Scientist: The target is a YhcH/YjgK/YiaL family protein from Streptococcus: MEFYPSIDHANKHVLLDLIKPILADLDLLNLETGMHPVNDDLYFNVIQYESTIEDQRVWESHRREYDVHYIISGEERIYHNFLNQMSLGNYDTESDWQEMTGQKASELVLLPGNVLIFDKEDAHKTGLKVTDSVMIKKIVFKIAM

The starting antibody Fv, numbered sequentially along each chain, is: VH: EVKLLESGPGLVAPSESLSITCTISGFTLLILNVSWIRQPPGKGLEWLGVIRLLDIKYFNSLFKSRLSITRDNSKSQVFLEMDSLQTDDTAMYYCAKYNRLGVFDYWGQGTSVTVSS VL: EIVMTQSPKFMSTSIGDRVNITCKATQNIYKELTWYQQKPGQSPQALIFLASKRNTGVPARFTGSGSGTDFTLTINNVKSEDLADYFCLQASPDPGTFGSGTKLEIK

A model of the two together, with the target as the first chain:
């Protein structure tokens, strides 16, 4: 798991170097929600939802894709643990979505412009409120491992 | 359009080393998740190894001690090195690119390598 | 490493027939199986990915099924252009492994 205050903070990071030119070309204020393909190895989802309590969110990880989270607006609390500390549930092969149960080892609060990277060892529970429920708009880049 | 092309020596003497270059073209955002596969004459496909994003590498356990895979992103090239060749290493050698679903959508045409005195 | 057991090794068939080719994995690979076709003198080409999804340009007479450890490629209404070797591949987790292959000949 890697957490940066902005896209410009990480020098010579392969994943961030791939997404920087994509972010630079986006009109973030008018960006439509949904899946945005880039090529066979990279796509991103534009996601908008209200943050909520942890009992309404599911622990997840991915086996084939890196996640790079970029907050456009709002604030999001995210729980993290390592995959080997979790009890695995169902795996959806098409969406590359592994659900699980377990406890957090750490948590982060993401603000607009923050960047968070997950690999296959990073179990995460997303969409959590910080204090009050707020509307979150974010980009999640999916990058082939 | 993405294209892969293997370039190799053709003929190698026993106990010598093999070097093959895979050149990839037609990409604007280059993620060189490239695998090497070989096919001995009249036989099936053998997966040799892969170099993934972040230079993470995996090798077939039967060949691991003899294989090296490296990448030069500035030239869009991936390199296979194999040591201590014997006659049963005679094969067609392919490079192929994984997509995010783990599918080889792009294959080179292959390069023939014969190991003979 | 995961071993892929492919069957049959060889099949001789007639135009219009239905053909089944099977792959068995030594452990659960969910639906992460790809079928490849290799025509004589050519590089392999992907037919079916995620066990059952046809790749672009693949005719509807090719279908894939299965999940977990047992997978089947079905060719309905075999045509002369289906003369090829067929291979299954698992590529997640690494290292990837191919099935031993099936040679399909047309009578």
């Amino acid at each position: 798991m890697e957490f940066y205050p902005s896209i410009d903070h990480a020098n010579k990071h392969v994943l961030l170097d791939l997404i920087k030119p994509i972010l630079a070309d986006l009109d973030l204020l008018n960006l439509e929600t949904g899946m945005h393909p880039v090529n066979d190895d990279l796509y991103f989802n534009v996601i908008q939802y209200e943050s909520t309590i942890e009992d309404q969110r599911v622990w997840e990880s991915h086996r084939r894709e890196y996640d790079v989270h970029y907050i456009i607006s709002g604030e999001e609390r995210i729980y993290h643990n390592f995959l080997n500390q979790m009890s695995l549930g169902n795996y959806d092969t098409e969406s590359d979505w592994q659900e699980m149960t377990g406890q957090k080892a750490s948590e982060l609060v993401l603000l607009p412009g923050n960047v968070l990277i997950f690999d296959k060892e990073d179990a995460h529970k997303t969409g959590l409120k910080v204090t009050d429920s707020v509307m979150i708009k974010k980009i999640v880049f999916k990058i082939a491992m | 359009e993405v294209k892969l092309l293997e370039s190799g020596p053709g003929l190698v003497a026993p106990s010598e080393s093999l070097s093959i270059t895979c050149t990839i073209s037609g990409f604007t955002l280059l993620i060189l998740n490239v695998s090497w596969i070989r096919q001995p004459p009249g036989k099936g496909l053998e997966w040799l190894g892969v170099i993934r994003l972040l230079d993470i590498k995996y090798f077939n356990s039967l060949f691991k001690s003899r294989l090296s895979i490296t990448r030069d992103n500035s030239k869009s090239q991936v390199f296979l090195e194999m040591d201590s060749l014997q006659t049963d290493d005679t094969a067609m050698y392919y490079c192929a690119k994984y997509n995010r679903l783990g599918v080889f959508d792009y294959w080179g045409q292959g390069t023939s390598v014969t190991v003979s005195s | 490493e995961i071993v892929m057991t492919q069957s049959p090794k060889f099949m001789s068939t007639s135009i219009g027939d239905r053909v089944n080719i099977t792959c068995k994995a030594t452990q659960n690979i969910y639906k992460e199986l790809t079928w490849y076709q290799q025509k004589p003198g050519q590089s392999p080409q992907a037919l079916i990915f995620l066990a059952s999804k046809r790749n672009t340009g693949v005719p509807a007479r090719f279908t894939g099924s299965g999940s977990g450890t047992d997978f089947t490629l079905t060719i309905n209404n075999v045509k002369s252009e289906d003369l090829a070797d067929y291979f299954c591949l698992q590529a997640s987790p690494d290292p990837g492994t191919f099935g031993s292959g099936t040679k399909l000949e047309i009578k």

Colleague: Every structure and binding outcome here is predicted, and none is measured.

Scientist: What happens with heavy-chain F27A/L30F/L54I/L101V?

Colleague: L54 rests against target V14 and Y66, L30 and L101 graze target L18 and R64 respectively, and F27 has no lasting contact. The result is a large predicted loss. F30 reaches target V14 and L18, but I54 only skims Y66, and heavy-chain N33 loses its hydrogen bond to the target M145 backbone. Those losses may outweigh the new packing.

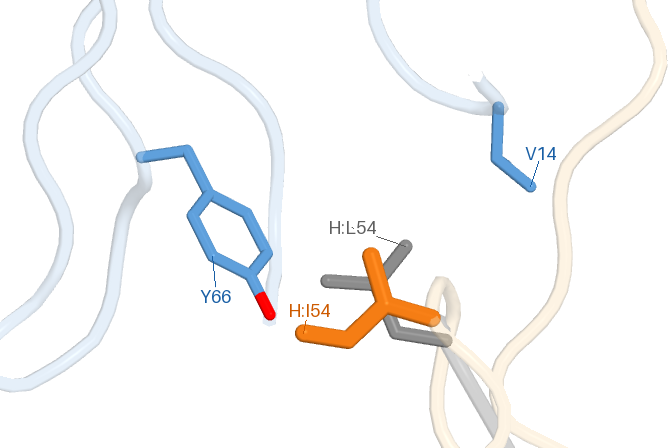
Heavy-chain L54I near target V14 and Y66, with the old side chain gray, the new one orange and target residues blue. Here and below, any dashes link polar atoms that lie close in one sampled model; the text counts only contacts that most of the models share.

Scientist: And heavy-chain L29S/L101P, again from the starting design?

Colleague: L29 leans on target I22, while L101 brushes target R64. Computed binding drops sharply, with no reliable placement of the antibody. Serine may give up useful hydrophobic contact, or proline may distort CDR-H3.

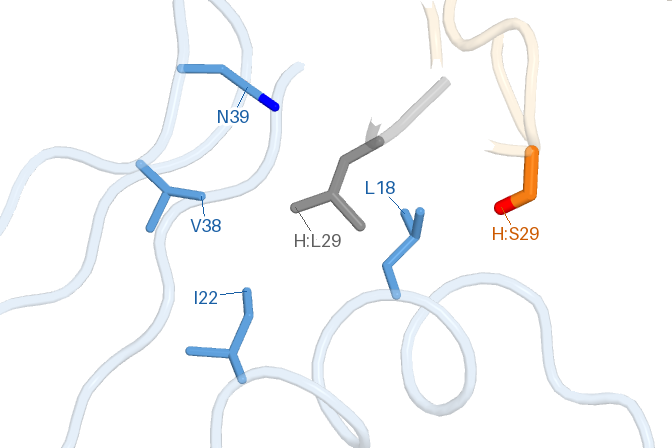
Heavy-chain L29S, overlaid on the earlier pose, near target L18, I22 and N39.

Scientist: What about heavy-chain R52M/Y58E/N99K with light-chain S92E?

Colleague: R52 lies against target M145 and hydrogen-bonds to its backbone. The others touch the target lightly: Y58 at K120, N99 at D40 and D41, and S92 at R63 and R64. This step comes out far behind in the prediction. The modelled complex is too uncertain to show why, though a methionine side chain cannot donate arginine's hydrogen bond.

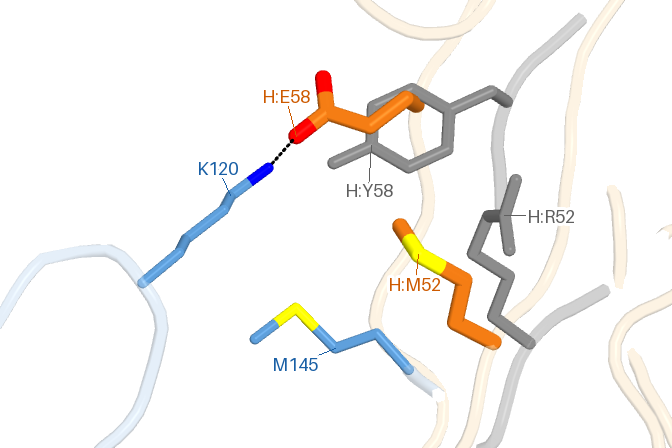
Heavy-chain R52M/Y58E with target K120 and M145.

Scientist: How does heavy-chain F27Y with light-chain E32D fare?

Colleague: F27 has no stable partner, while E32 forms salt bridges with target R63 and R64 and touches T93. Computed binding goes up, making this the working design. Y27 hydrogen-bonds to target N39 and D41. The shorter D32 keeps target R64 and T93 but loses R63, and light-chain L50 also reaches T93. The tyrosine hydroxyl plausibly suits its polar surroundings, but neither substitution is tested alone.

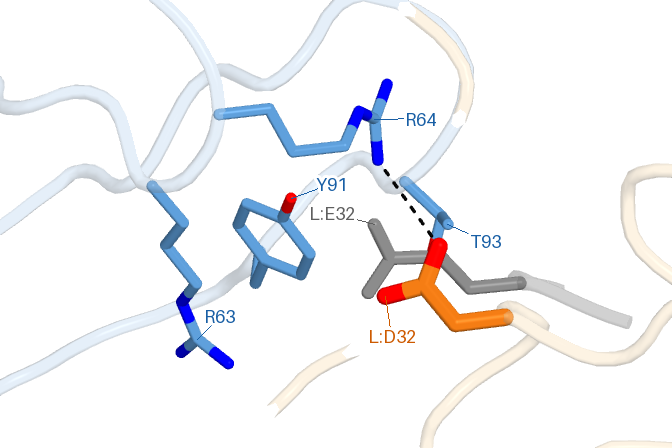
Light-chain E32D with target R63, R64 and T93.

Scientist: From there, what does heavy-chain I31Q/K97D/R100W/Y106R do?

Colleague: I31 contacts target L18, and Y106 grazes target D40. K97 and R100 form salt bridges with target D41 and E65 respectively, and R100 also lies against target Y43. The predicted loss is large, and no dependable complex emerges. Removing both positive charges, and putting an acid beside target D41, probably mismatches this acidic surface.

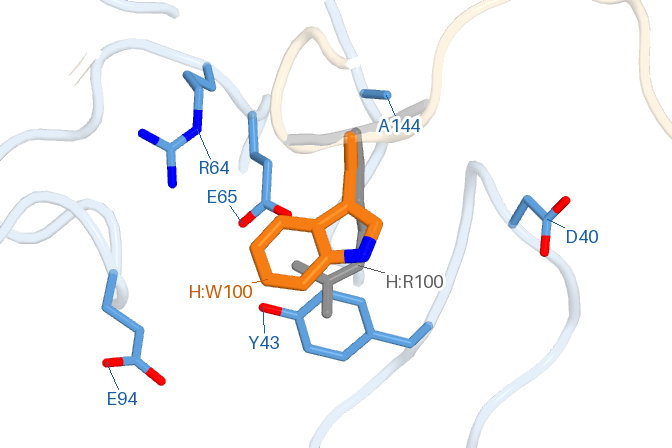
Heavy-chain R100W, overlaid on the earlier pose, near target Y43 and E65.

Scientist: Suppose the step is heavy-chain I31L/N99R.

Colleague: I31 sits against target L18, and N99 just reaches target D41. The variant falls far behind in the prediction. Its position is uncertain, so contacts offer no explanation. A positive charge near an acid evidently guarantees nothing.

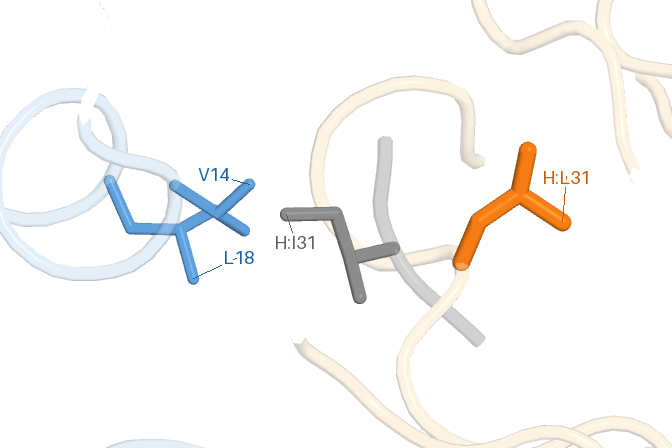
Heavy-chain I31L with target V14 and L18.

Scientist: What follows from heavy-chain K97H/L101Q?

Colleague: K97 pairs with target D41, and L101 skims target R64. Computed binding goes down steeply, leaving no trustworthy arrangement. Histidine is shorter than lysine and mostly uncharged, so it probably cannot sustain the salt bridge, although Q101 may also contribute.

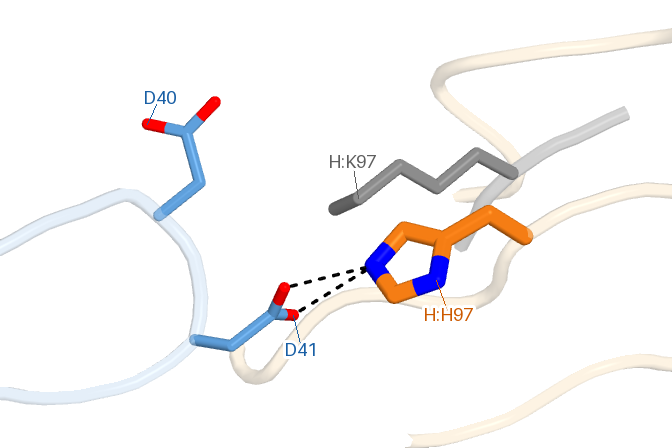
Heavy-chain K97H with target D40 and D41.

Scientist: And heavy-chain Y27T with light-chain K31L/D32L/L50K?

Colleague: Y27 hydrogen-bonds to target N39 and D41. All three light-chain residues touch target T93, with K31 adding a backbone hydrogen bond. D32 also pairs with target R64, and L50 meets target E94. A large predicted loss follows, with the docking unresolved. Giving up tyrosine's reach and the acid facing R64 is a plausible cause.

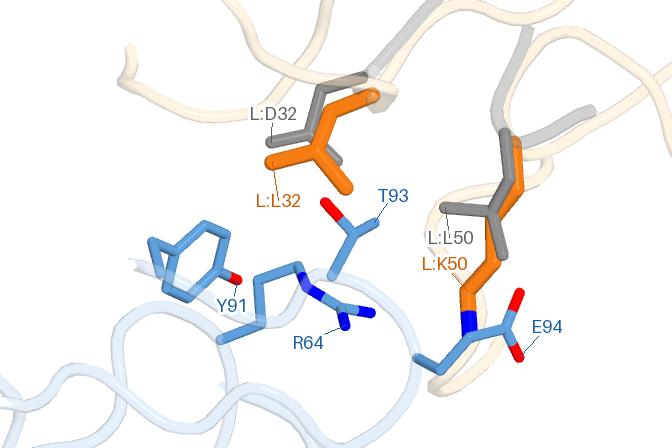
Light-chain D32L/L50K with target R64, T93 and E94.

Scientist: How about heavy-chain R52K/L53P?

Colleague: R52 rests on target M145. L53 nestles among target V14, L15, L18 and Y66, and its backbone hydrogen-bonds to that of M145. In the prediction, this comes out far behind. K52 still touches target M145 and bonds to its backbone, but P53 retains only Y66. Proline lacks leucine's reach and a backbone NH, making it the likelier cause.

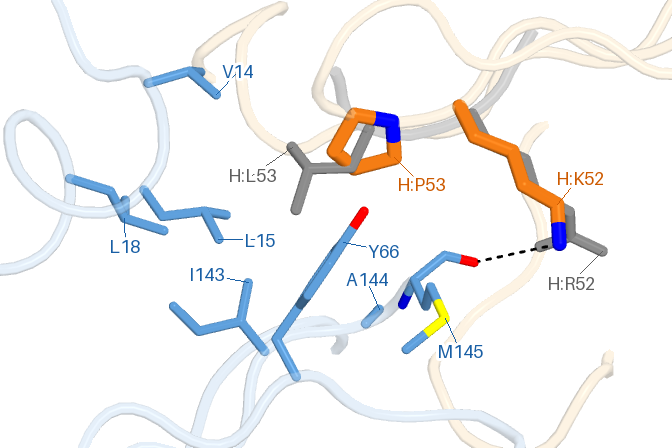
Heavy-chain R52K/L53P with target V14, L15, L18, Y66 and M145.

Scientist: What does heavy-chain R100S/Y106K give?

Colleague: R100 lies along target Y43 and pairs with E65, while Y106 hardly meets target D40. Computed binding falls a long way, and the model finds no convincing fit. Serine supplies neither arginine's charge nor its length, which suggests that one or both matter here.

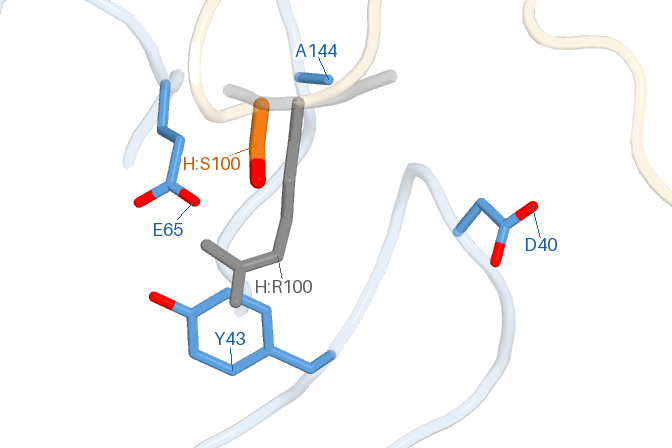
Heavy-chain R100S with target Y43 and E65.

Scientist: Consider heavy-chain Y27S/I31T/I56A with light-chain Y30S.

Colleague: Y27 bonds to target N39 and D41, I31 contacts target L18, and I56 brushes target Y66. Y30 lies against target R63 and Y91, hydrogen-bonding to R63. This brings a large predicted loss. T31 and S30 form hydrogen bonds to target D41 and T93 respectively, but S27 only grazes N39, A56 has no lasting contact, and light-chain K31 loses its bond to T93. The small polar side chains apparently cannot make up for the lost packing.

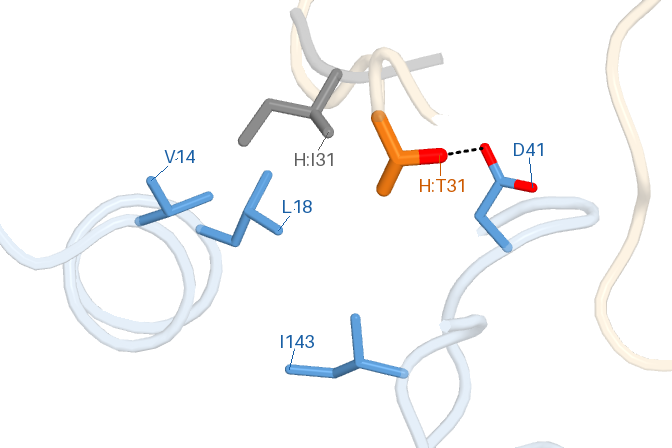
Heavy-chain I31T with target V14, L18 and D41.

Scientist: What about heavy-chain L54I with light-chain L50P?

Colleague: L54 touches target V14 and Y66, and L50 touches target T93 and E94. Computed binding goes down. P50 keeps both partners as nearby contacts rearrange, while I54 holds only V14. Both variants carrying L54I weaken contact with target Y66, suggesting that isoleucine's branching fits less well.

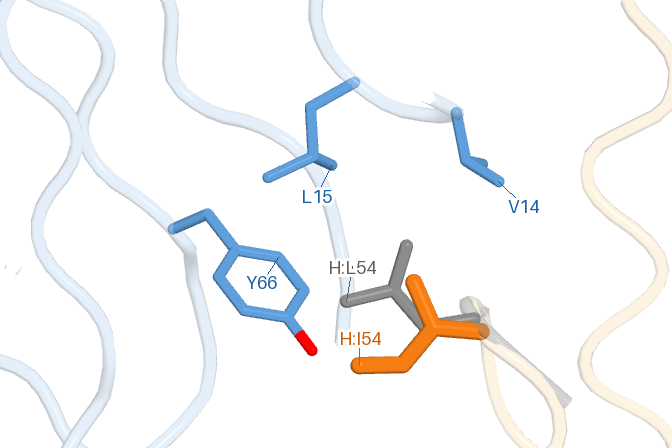
Heavy-chain L54I with target V14, L15 and Y66.

Scientist: And heavy-chain Y27R/L53F with light-chain Y30F/L50Y?

Colleague: Y27 bonds to target N39 and D41, L53 fills the hydrophobic patch around target L18, Y30 bonds to target R63, and L50 meets target T93 and E94. The variant lands far behind in the prediction. R27 has no stable contact, F53 loses target L18 and the M145 backbone bond, and F30 keeps its packing without the hydrogen bond. Y50 adds contact with target R64, seemingly too little to compensate.

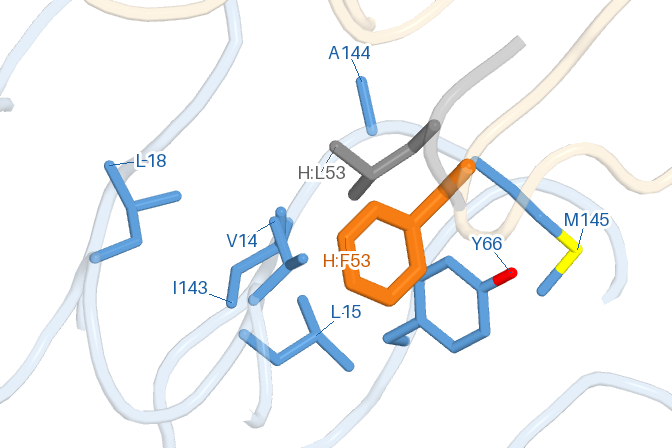
Heavy-chain L53F with target V14, L15, L18, Y66 and M145.

Scientist: How does heavy-chain I31Y with light-chain S92F compare?

Colleague: I31 rests on target L18, and S92 has no consistent partner. This is a predicted gain, and both substitutions join the working design. Y31 spans target V14 and L18, and F92 lies against target R64, though heavy-chain Y27 loses its packing against N39. Either ring, or both, may help by covering more surface.

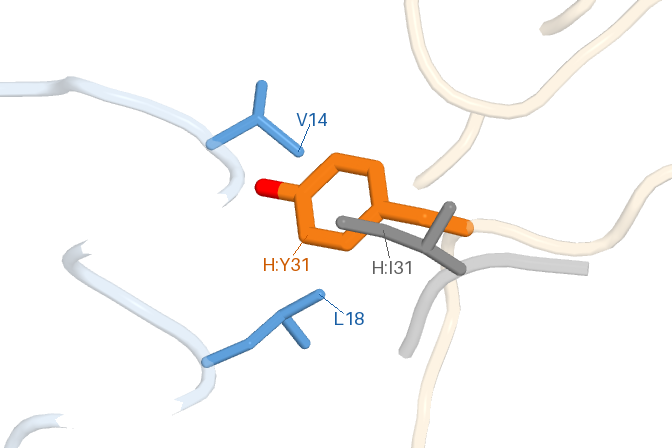
Heavy-chain I31Y with target V14 and L18.

Scientist: What happens with heavy-chain N33A/L101F/F104L/D105N?

Colleague: N33 grazes target M145, L101 skims target R64 and E94, and neither F104 nor D105 has a lasting target contact. This comes out ahead in the prediction and is kept. The new residues touch the target as little as the old ones. Heavy-chain Y27 gains packing against target D41, while heavy-chain Y106 loses a hydrogen bond to target D40. The contacts don't explain the gain. D105 lies near target D40 in the starting design, so reduced repulsion is one possibility.

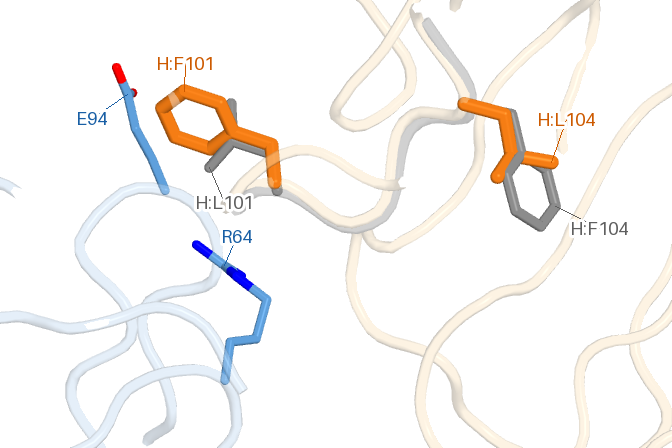
Heavy-chain L101F/F104L with target R64 and E94.

Scientist: Which design is best overall?

Colleague: That one, with heavy-chain F27Y/I31Y/N33A/L101F/F104L/D105N and light-chain E32D/S92F. Its interface is modelled confidently, and its predicted gain over the start is large: VH: EVKLLESGPGLVAPSESLSITCTISGYTLLYLAVSWIRQPPGKGLEWLGVIRLLDIKYFNSLFKSRLSITRDNSKSQVFLEMDSLQTDDTAMYYCAKYNRFGVLNYWGQGTSVTVSS VL: EIVMTQSPKFMSTSIGDRVNITCKATQNIYKDLTWYQQKPGQSPQALIFLASKRNTGVPARFTGSGSGTDFTLTINNVKSEDLADYFCLQAFPDPGTFGSGTKLEIK

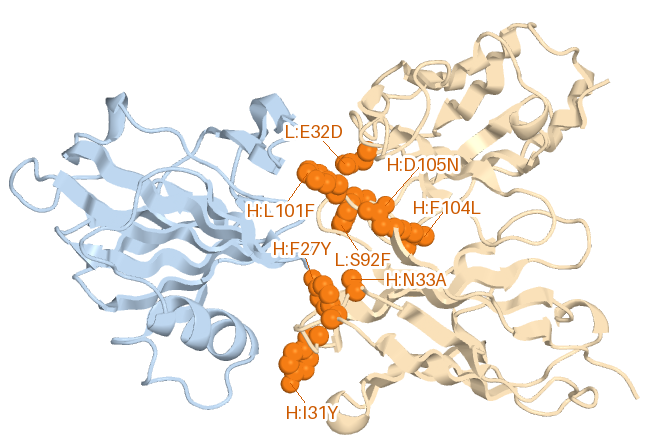
The final complex, with the target pale blue, the binder pale orange and side chains that differ from the start as orange spheres.

Scientist: So what does this target want from a binder?

Colleague: The predictions favor hydrophobic cover over target V14, L15, L18 and Y66, provided by heavy-chain L29, Y31, L53 and L54, with heavy-chain R52 and the L53 backbone holding target M145. They favor long positive side chains at heavy-chain 97 and 100, facing target D41 and E65, and a tyrosine at heavy-chain 27 to hydrogen-bond with N39 and D41.

On the light chain, they favor Y30 against target R63 and Y91, and the acidic D32 and aromatic F92 at target R64. Light-chain K31, L50 and K53 cover target T93 and E94.

They disfavor variants that remove the CDR-H3 salt bridges, shrink the contacting tyrosines, reshape heavy-chain L53 or L54, or put proline in the contact loops. Since every step combines substitutions, each single-position preference remains an inference.